# Nanobody substitutions against a four-helix bundle protein

The target was a four-helix bundle protein from Bacteroidota.

Target sequence: MINFENNPLLQKTVQFSLDIIEYCELLDEKRKFVISNQLLRSATSIGANAFEAQNPHSRKDFINKIKIAAKEVEETKYWLFLCKHATSYPFNDKLELQITEIGKIIYKILSTSLSKDNPNNI

Starting nanobody, numbered sequentially along the chain: ELQLVESGGGLVQAGGSLTVSCAASGRPISSLEMGWSRQAPGKERELVAVIEDIDYNIYADTVKGRFTISRDNAKNTLYLQMNSLKPEDTAMYYCAASLRSGGVWDYWGQGTQVTVSG

Modelled complex:
Amino acid sequence: MINFENNPLLQKTVQFSLDIIEYCELLDEKRKFVISNQLLRSATSIGANAFEAQNPHSRKDFINKIKIAAKEVEETKYWLFLCKHATSYPFNDKLELQITEIGKIIYKILSTSLSKDNPNNI
Amino acid sequence: ELQLVESGGGLVQAGGSLTVSCAASGRPISSLEMGWSRQAPGKERELVAVIEDIDYNIYADTVKGRFTISRDNAKNTLYLQMNSLKPEDTAMYYCAASLRSGGVWDYWGQGTQVTVSG
Repeated sequence: MINFENNPLLQKTVQFSLDIIEYCELLDEKRKFVISNQLLRSATSIGANAFEAQNPHSRKDFINKIKIAAKEVEETKYWLFLCKHATSYPFNDKLELQITEIGKIIYKILSTSLSKDNPNNI
Repeated sequence: ELQLVESGGGLVQAGGSLTVSCAASGRPISSLEMGWSRQAPGKERELVAVIEDIDYNIYADTVKGRFTISRDNAKNTLYLQMNSLKPEDTAMYYCAASLRSGGVWDYWGQGTQVTVSG
């Protein structure tokens, strides 16, 4: 069992996923099903890949899982941007703060991991 | 019905500190998601802090390290401690509450003005 107590990335991605689930239920109530489904899938995939990265088969596998999580962060930012600017959409600006913080953590992990693999990263 | 009343705003010099408060009535704040937003003249309202859990509060980058959100459940009051204040922190500060985790902000206070000179 993975220990969440000392893993801020896992704790923050779980909380974000739960908040996204609630937000997507609100979007469904407003009949925004297509965007709701896309947002839910990308946002929860961030945490799923971070979770898988806790038990990697190798360092390369770890980096790959984190790269996938980073890609999902960018896709999620795009869906949230659309939700923010679409006229008929309710929007929760807390989600922007959360994805920004998660993205910073993920990119810091990638930067550290790639620097160890390529110490003379030119 | 939940009511939110901000207080503690005022004029402060740059580099100074100020605490604003949000007194809640009508239901316990321990069961609510709460946050602080601010709006400067001619600008859009921006969320600056959200209290999630004891260990995981959320802050906007512009205030991180300088502002601290907290609550006192016994007094049913939310706080924002603002340190190292800058003129760009000048704004009307609003307390907000959400009834639904991850939902929109359902309740807003009337705001308290914070003005940073210098």

All structures and outcomes described here were predicted by computation, and none was measured in an experiment.

## Design 1: R100Y

In the binder's CDR3 loop, R100 formed salt bridges with target E22, E25 and E29. With tyrosine in its place, the modelled interface deteriorated sharply relative to the start. No reliable binding pose emerged, probably because a neutral ring could not complement this acidic patch.

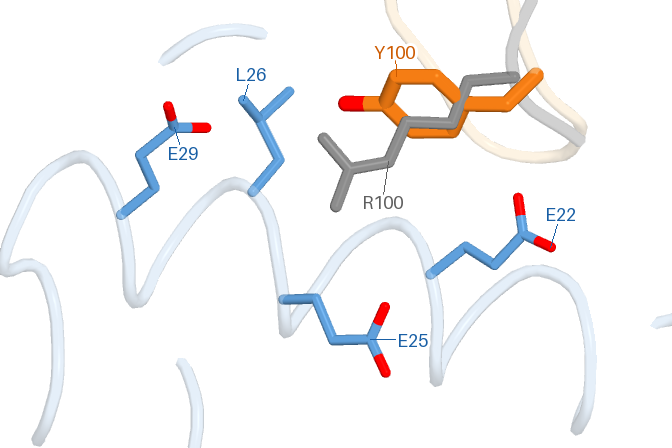
R100Y is shown with the old side chain in gray, the new one in orange, and target E22, E25, L26 and E29 in blue. Throughout, dashed lines are the polar contacts of just the one model drawn; the text counts only contacts that most of the models share.

## Design 2: W105Y

Tyrosine replaced CDR3 residue W105, a hydrogen-bond partner of target D93. The modelled interface improved, and the substitution was kept. Y105 lay against target N92, while binder E52 gained packing against target K94. The smaller ring may have fitted better beside the target's loop.

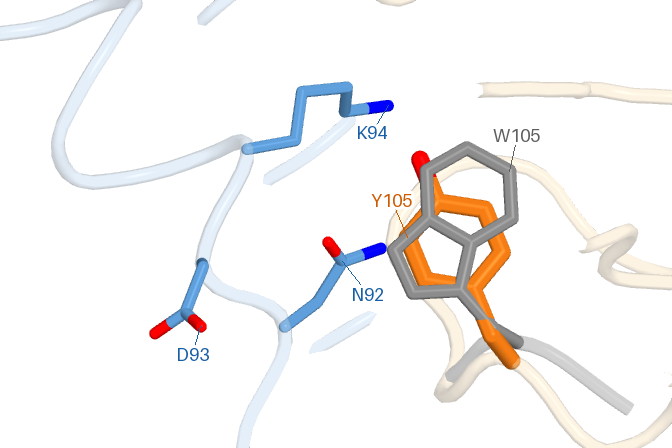
W105Y is shown beside target N92, D93 and K94.

## Design 3: Y59L+R100K

Y59 in CDR2 only grazed target L97, whereas binder R100 engaged the target's acidic patch and the backbone of E22. Together, leucine and lysine were predicted to be very harmful. The binder could not be placed with confidence. Lysine keeps the charge but lacks arginine's broad hydrogen-bonding group, a possible cause, although either substitution could have been responsible.

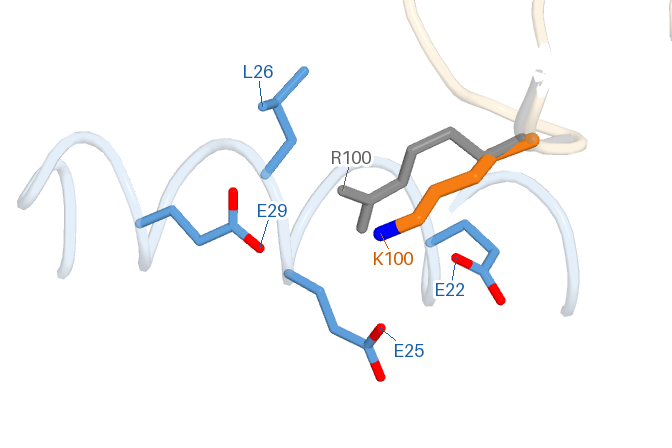
R100K is shown with target E22, E25 and E29.

## Design 4: V50I

V50 in CDR2, which rested against target K94, was enlarged to isoleucine. The modelled interface deteriorated severely. There was no dependable pose to inspect, but the site may have lacked room for even one more carbon.

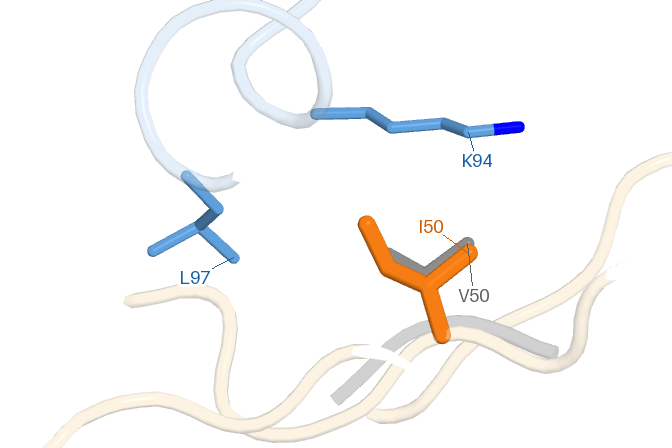
V50I appears beside target K94 and L97.

## Design 5: I58M

Methionine replaced I58, a CDR2 residue nestled against target K94, L97 and Q98. This was predicted to be highly harmful. The binder's placement became uncertain, perhaps because a flexible chain could not reproduce the packing of branched isoleucine.

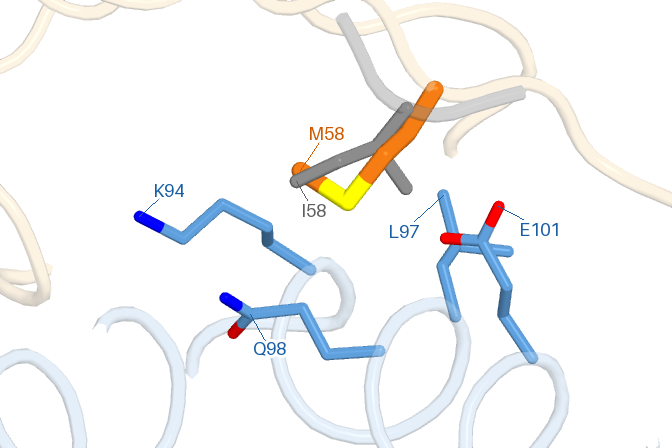
Target K94, L97 and Q98 are drawn around I58M.

## Design 6: G102L

G102 in CDR3 made only glancing contact with target D19, Y23, N92 and K94. When it became leucine, the modelled interface deteriorated. L102 reached target E22 and L26, but binder R100, S101 and V104 lost their respective interactions with target E22, D19 and P90. The added bulk probably displaced the loop.

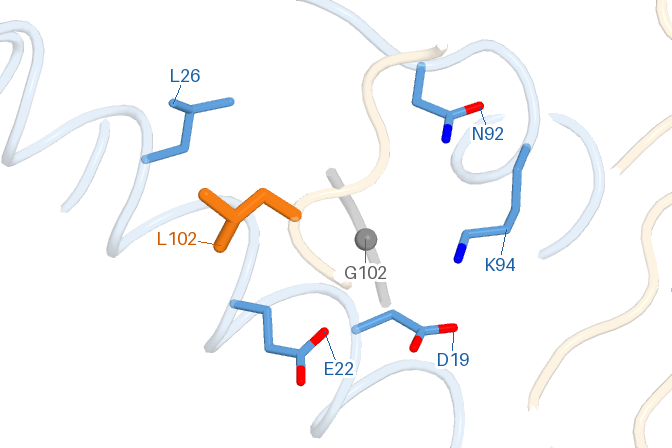
G102L is shown with target D19, E22 and L26.

## Design 7: G103E

Glutamate replaced CDR3 residue G103, whose backbone hydrogen-bonded to target N92. The predicted effect was strongly harmful. No convincing pose remained. A side chain may have strained the loop, or its negative charge may have been repelled by target E22.

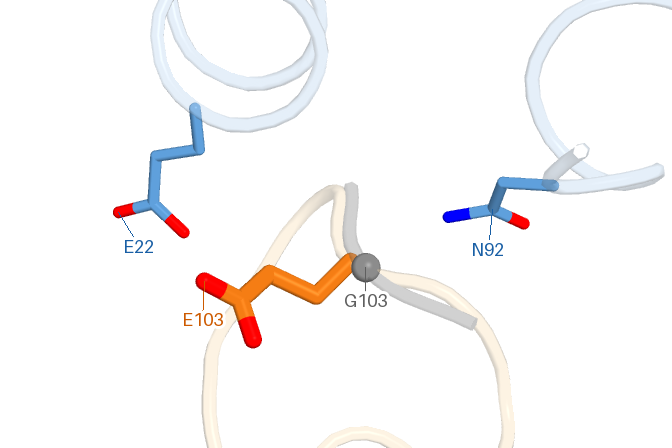
G103E appears with target E22 and N92.

## Design 8: G102S

Serine was next placed at binder G102, which had brushed target D19, Y23, N92 and K94. The modelled interface improved, and G102S joined W105Y in the best design so far. S102 hydrogen-bonded to the target's D19 backbone and K94 and lay against its Y23. A small polar group apparently suited this space, outweighing a lost salt bridge between binder R100 and target E22.

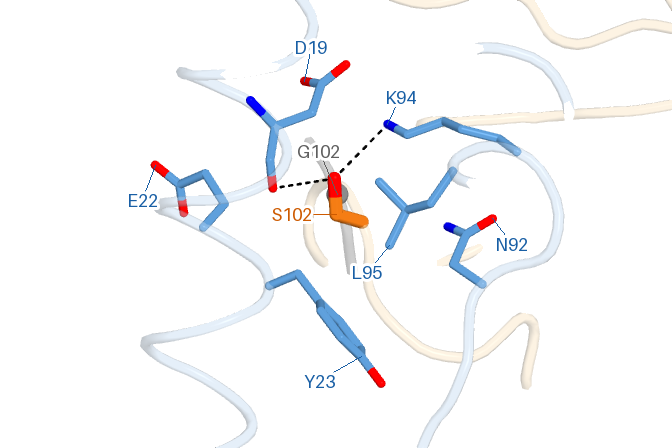
G102S is shown among target D19, Y23 and K94.

## Design 9: E33Y

E33 in CDR1 hydrogen-bonded to target N92 and met target K94 through both packing and a salt bridge. Tyrosine here was predicted to be very harmful. Y33 held no stable contact, and binder S102 lost its interactions with target Y23 and K94. Despite gains elsewhere, removing a charge partner of K94 probably unsettled this region.

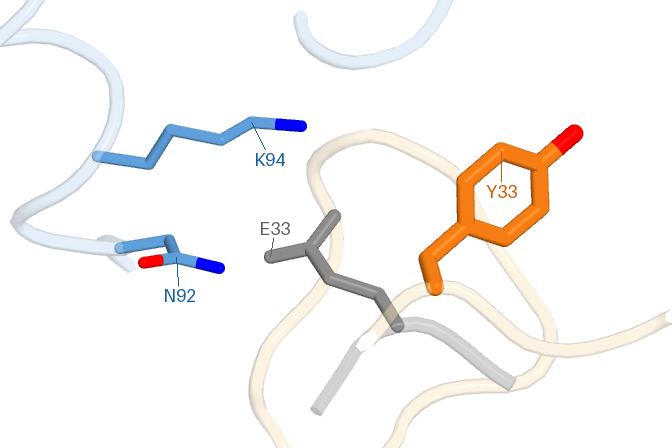
E33Y appears beside target N92 and K94.

## Design 10: Y56S

Y56 in CDR2, which leaned on target Q15, was shortened to serine. The modelled interface deteriorated greatly. S56 scarcely reached target K12, binder E52 lost its hydrogen bond to target Q15, and binder E33 lost interactions with target N92 and K94. Serine may have been too short to brace this edge.

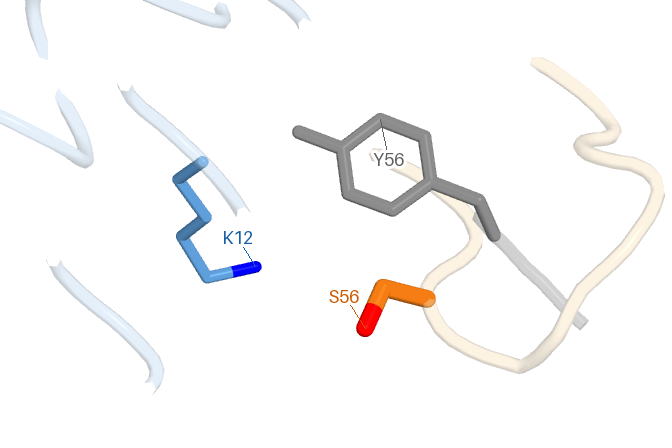
Y56S is shown near target K12, with the old binder superimposed on the new pose.

## Design 11: E52R+V104P

E52 in CDR2 hydrogen-bonded to target Q15 and formed a salt bridge with target K94, but sat near the target's like-charged D19. V104 in CDR3 rested on target P90. The paired change to arginine and proline was predicted to be helpful, and both were carried forward.

R52 formed a salt bridge with D19, though it now lay near the positive K94, and P104 stayed against P90. Binder I54, Y56 and A60 gained packing against target Q15, K12 and L97, respectively. Pairing with D19 may have been preferable because binder E33 already served K94, and proline may have stiffened CDR3. This design did not separate the two effects.

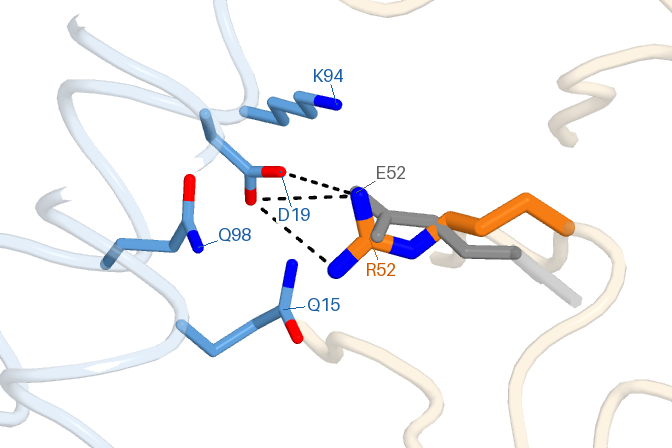
E52R is shown with target Q15, D19 and K94.

## Design 12: S102G+P104V

Binder S102 hydrogen-bonded to target D19, E22 and K94, while binder P104 touched target P90. On restoring glycine and valine, the modelled interface deteriorated. V104 contacted target P90 and F91, but G102 made only faint contacts and binder V50 no longer packed against K94. The missing serine hydrogen bonds were a plausible cause, though valine may have contributed.

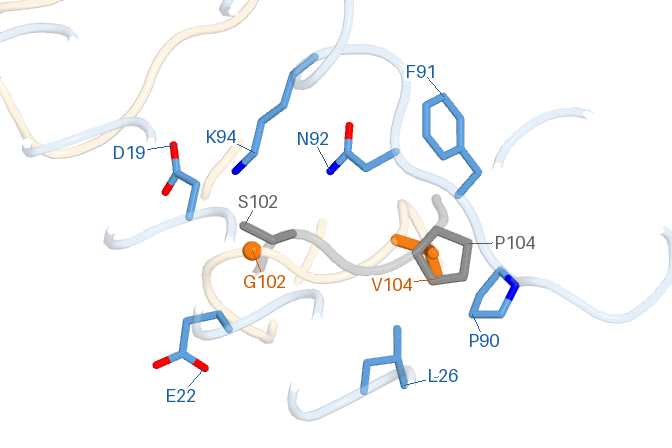
S102G+P104V is shown with target D19, E22, P90, F91 and K94.

## Design 13: R52K+R100F

Lysine replaced binder R52, the partner of target D19, and phenylalanine replaced binder R100, which lay on target L26 and paired with target E29. The combination was predicted to be harmful. K52 formed salt bridges with target D19 and E22, but F100 found no lasting contact, and binder I54 and Y56 lost some packing. Losing the E29 salt bridge may have mattered, but neither substitution was tested alone.

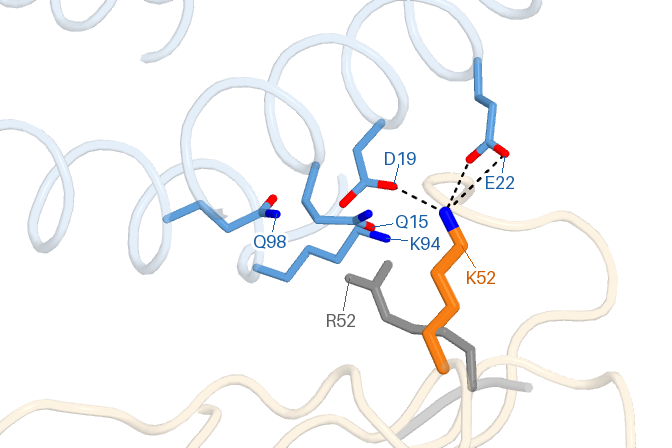
R52K appears with target D19, E22 and K94.

## Design 14: P104L

Binder P104, lying against target P90, became leucine. The modelled interface deteriorated. L104 touched both P90 and F91 of the target, yet binder R100 and A60 lost packing against target L26 and L97, respectively. Proline's restraint on the loop may have been worth more than extra hydrophobic surface.

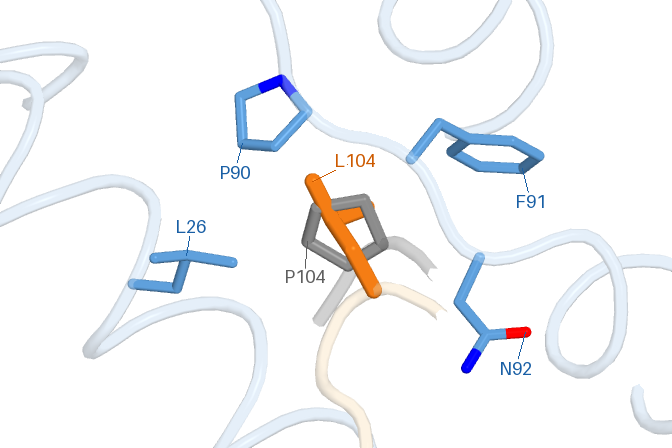
P104L is shown beside target L26, P90 and F91.

## Design 15: S102G

Glycine alone replaced binder S102, the hydrogen-bond partner of target D19, E22 and K94. The substitution was predicted to be harmful. G102 merely skimmed the surface, and binder V50 again lost its packing against K94. With binder P104 unchanged, this supported a role for the serine hydroxyl.

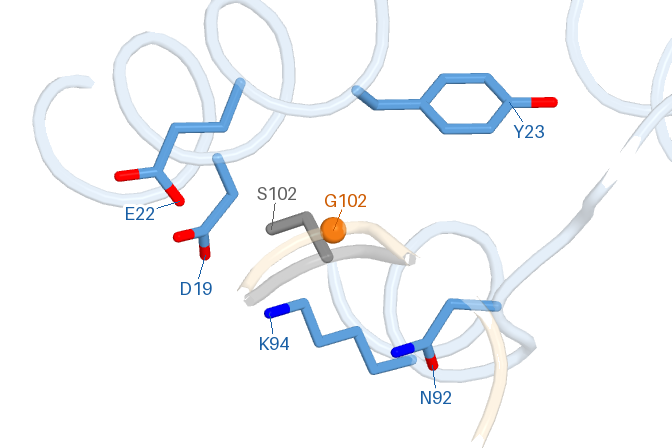
Target D19, E22, Y23 and K94 are drawn around S102G.

## Design 16: Y56Q

Binder Y56, now resting on target K12 and Q15, was changed to glutamine. This was predicted to be harmless but offered no clear gain, so tyrosine stayed. Q56 hydrogen-bonded to target Q11 and, through its backbone, to Q15, while neighboring contacts rearranged. Unlike serine, glutamine was apparently long enough to trade ring packing for polar contacts.

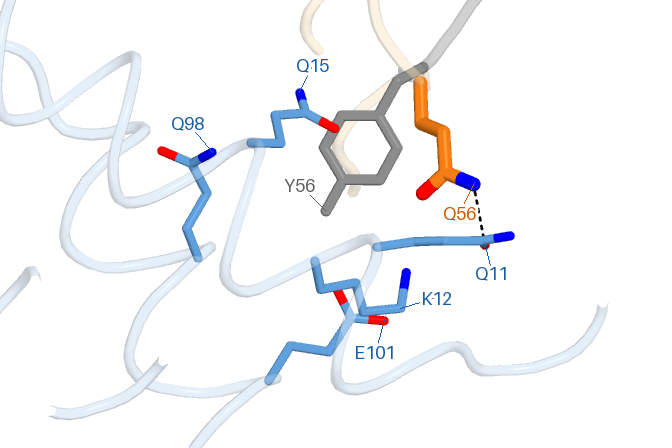
Y56Q appears with target Q11, K12 and Q15.

## Design 17: E33A

Binder E33, still engaging target N92 and K94, was trimmed to alanine. The modelled interface deteriorated. A33 made no persistent contact, and CDR2 contacts shifted around target Q15. As with tyrosine, loss of the carboxylate was the likely cause.

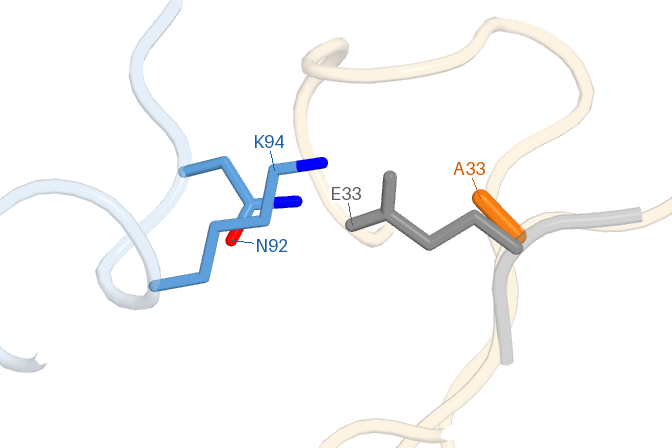
E33A is shown beside target N92 and K94.

## Design 18: R100L

Leucine replaced binder R100, which contacted target L26 and E29. The predicted effect was harmful. L100 preserved the packing against L26 but not the salt bridge to E29, suggesting that hydrophobic contact alone was insufficient.

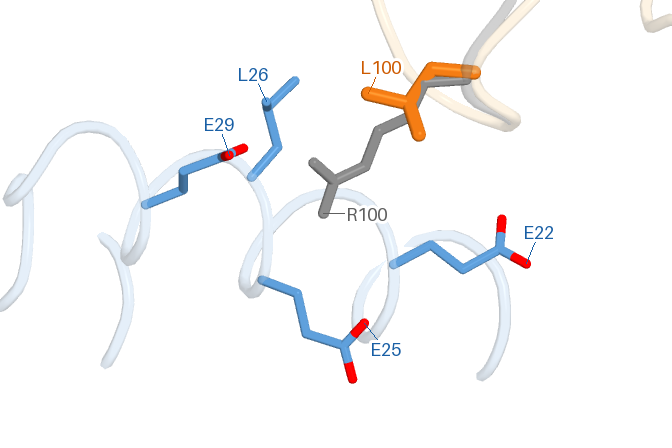
R100L is shown with target E22, E25, L26 and E29.

## The final design and what the target favors

Design 11 was the best overall. It carried E52R+G102S+V104P+W105Y, and its confidently modelled interface was greatly improved over the start.

Final sequence: ELQLVESGGGLVQAGGSLTVSCAASGRPISSLEMGWSRQAPGKERELVAVIRDIDYNIYADTVKGRFTISRDNAKNTLYLQMNSLKPEDTAMYYCAASLRSSGPYDYWGQGTQVTVSG

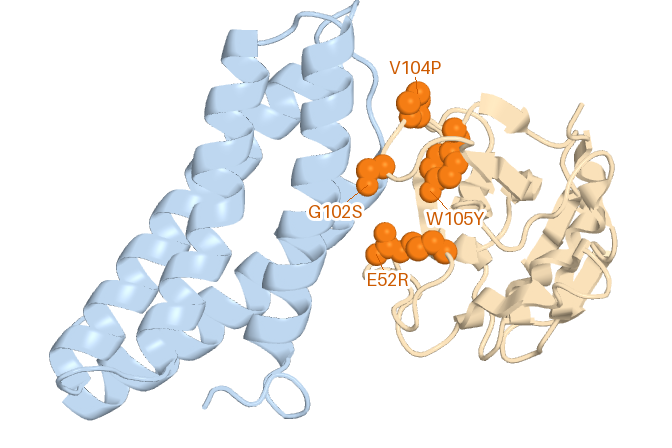
The final complex shows the target in pale blue, the binder in pale orange, and the side chains that differ from the start as orange spheres.

The predictions favor a binder that surrounds target K94 with glutamate at position 33 and branched hydrophobic residues at 50 and 58, specifically valine and isoleucine. For the target's acidic helix face, they favor arginine at binder position 100 and a small hydrogen-bonding serine at 102. Arginine at 52, facing target D19, was favored together with proline at 104.

At the binder's edges, tyrosine was preferred to tryptophan at 105, and position 56 accepted tyrosine or glutamine. Framework residues added contacts that were not probed: binder L47 lay against target D93, K94 and L97, while binder D61 and K64 paired with target K104 and E101, respectively.

The predictions argue against removing the binder's charges at 33 or 100, shortening 56 to serine, or placing leucine at 102 or 104 or glutamate at 103. Even the conservative V50I and I58M were strongly disfavored, suggesting that the surface around target K94 demands a close match in shape.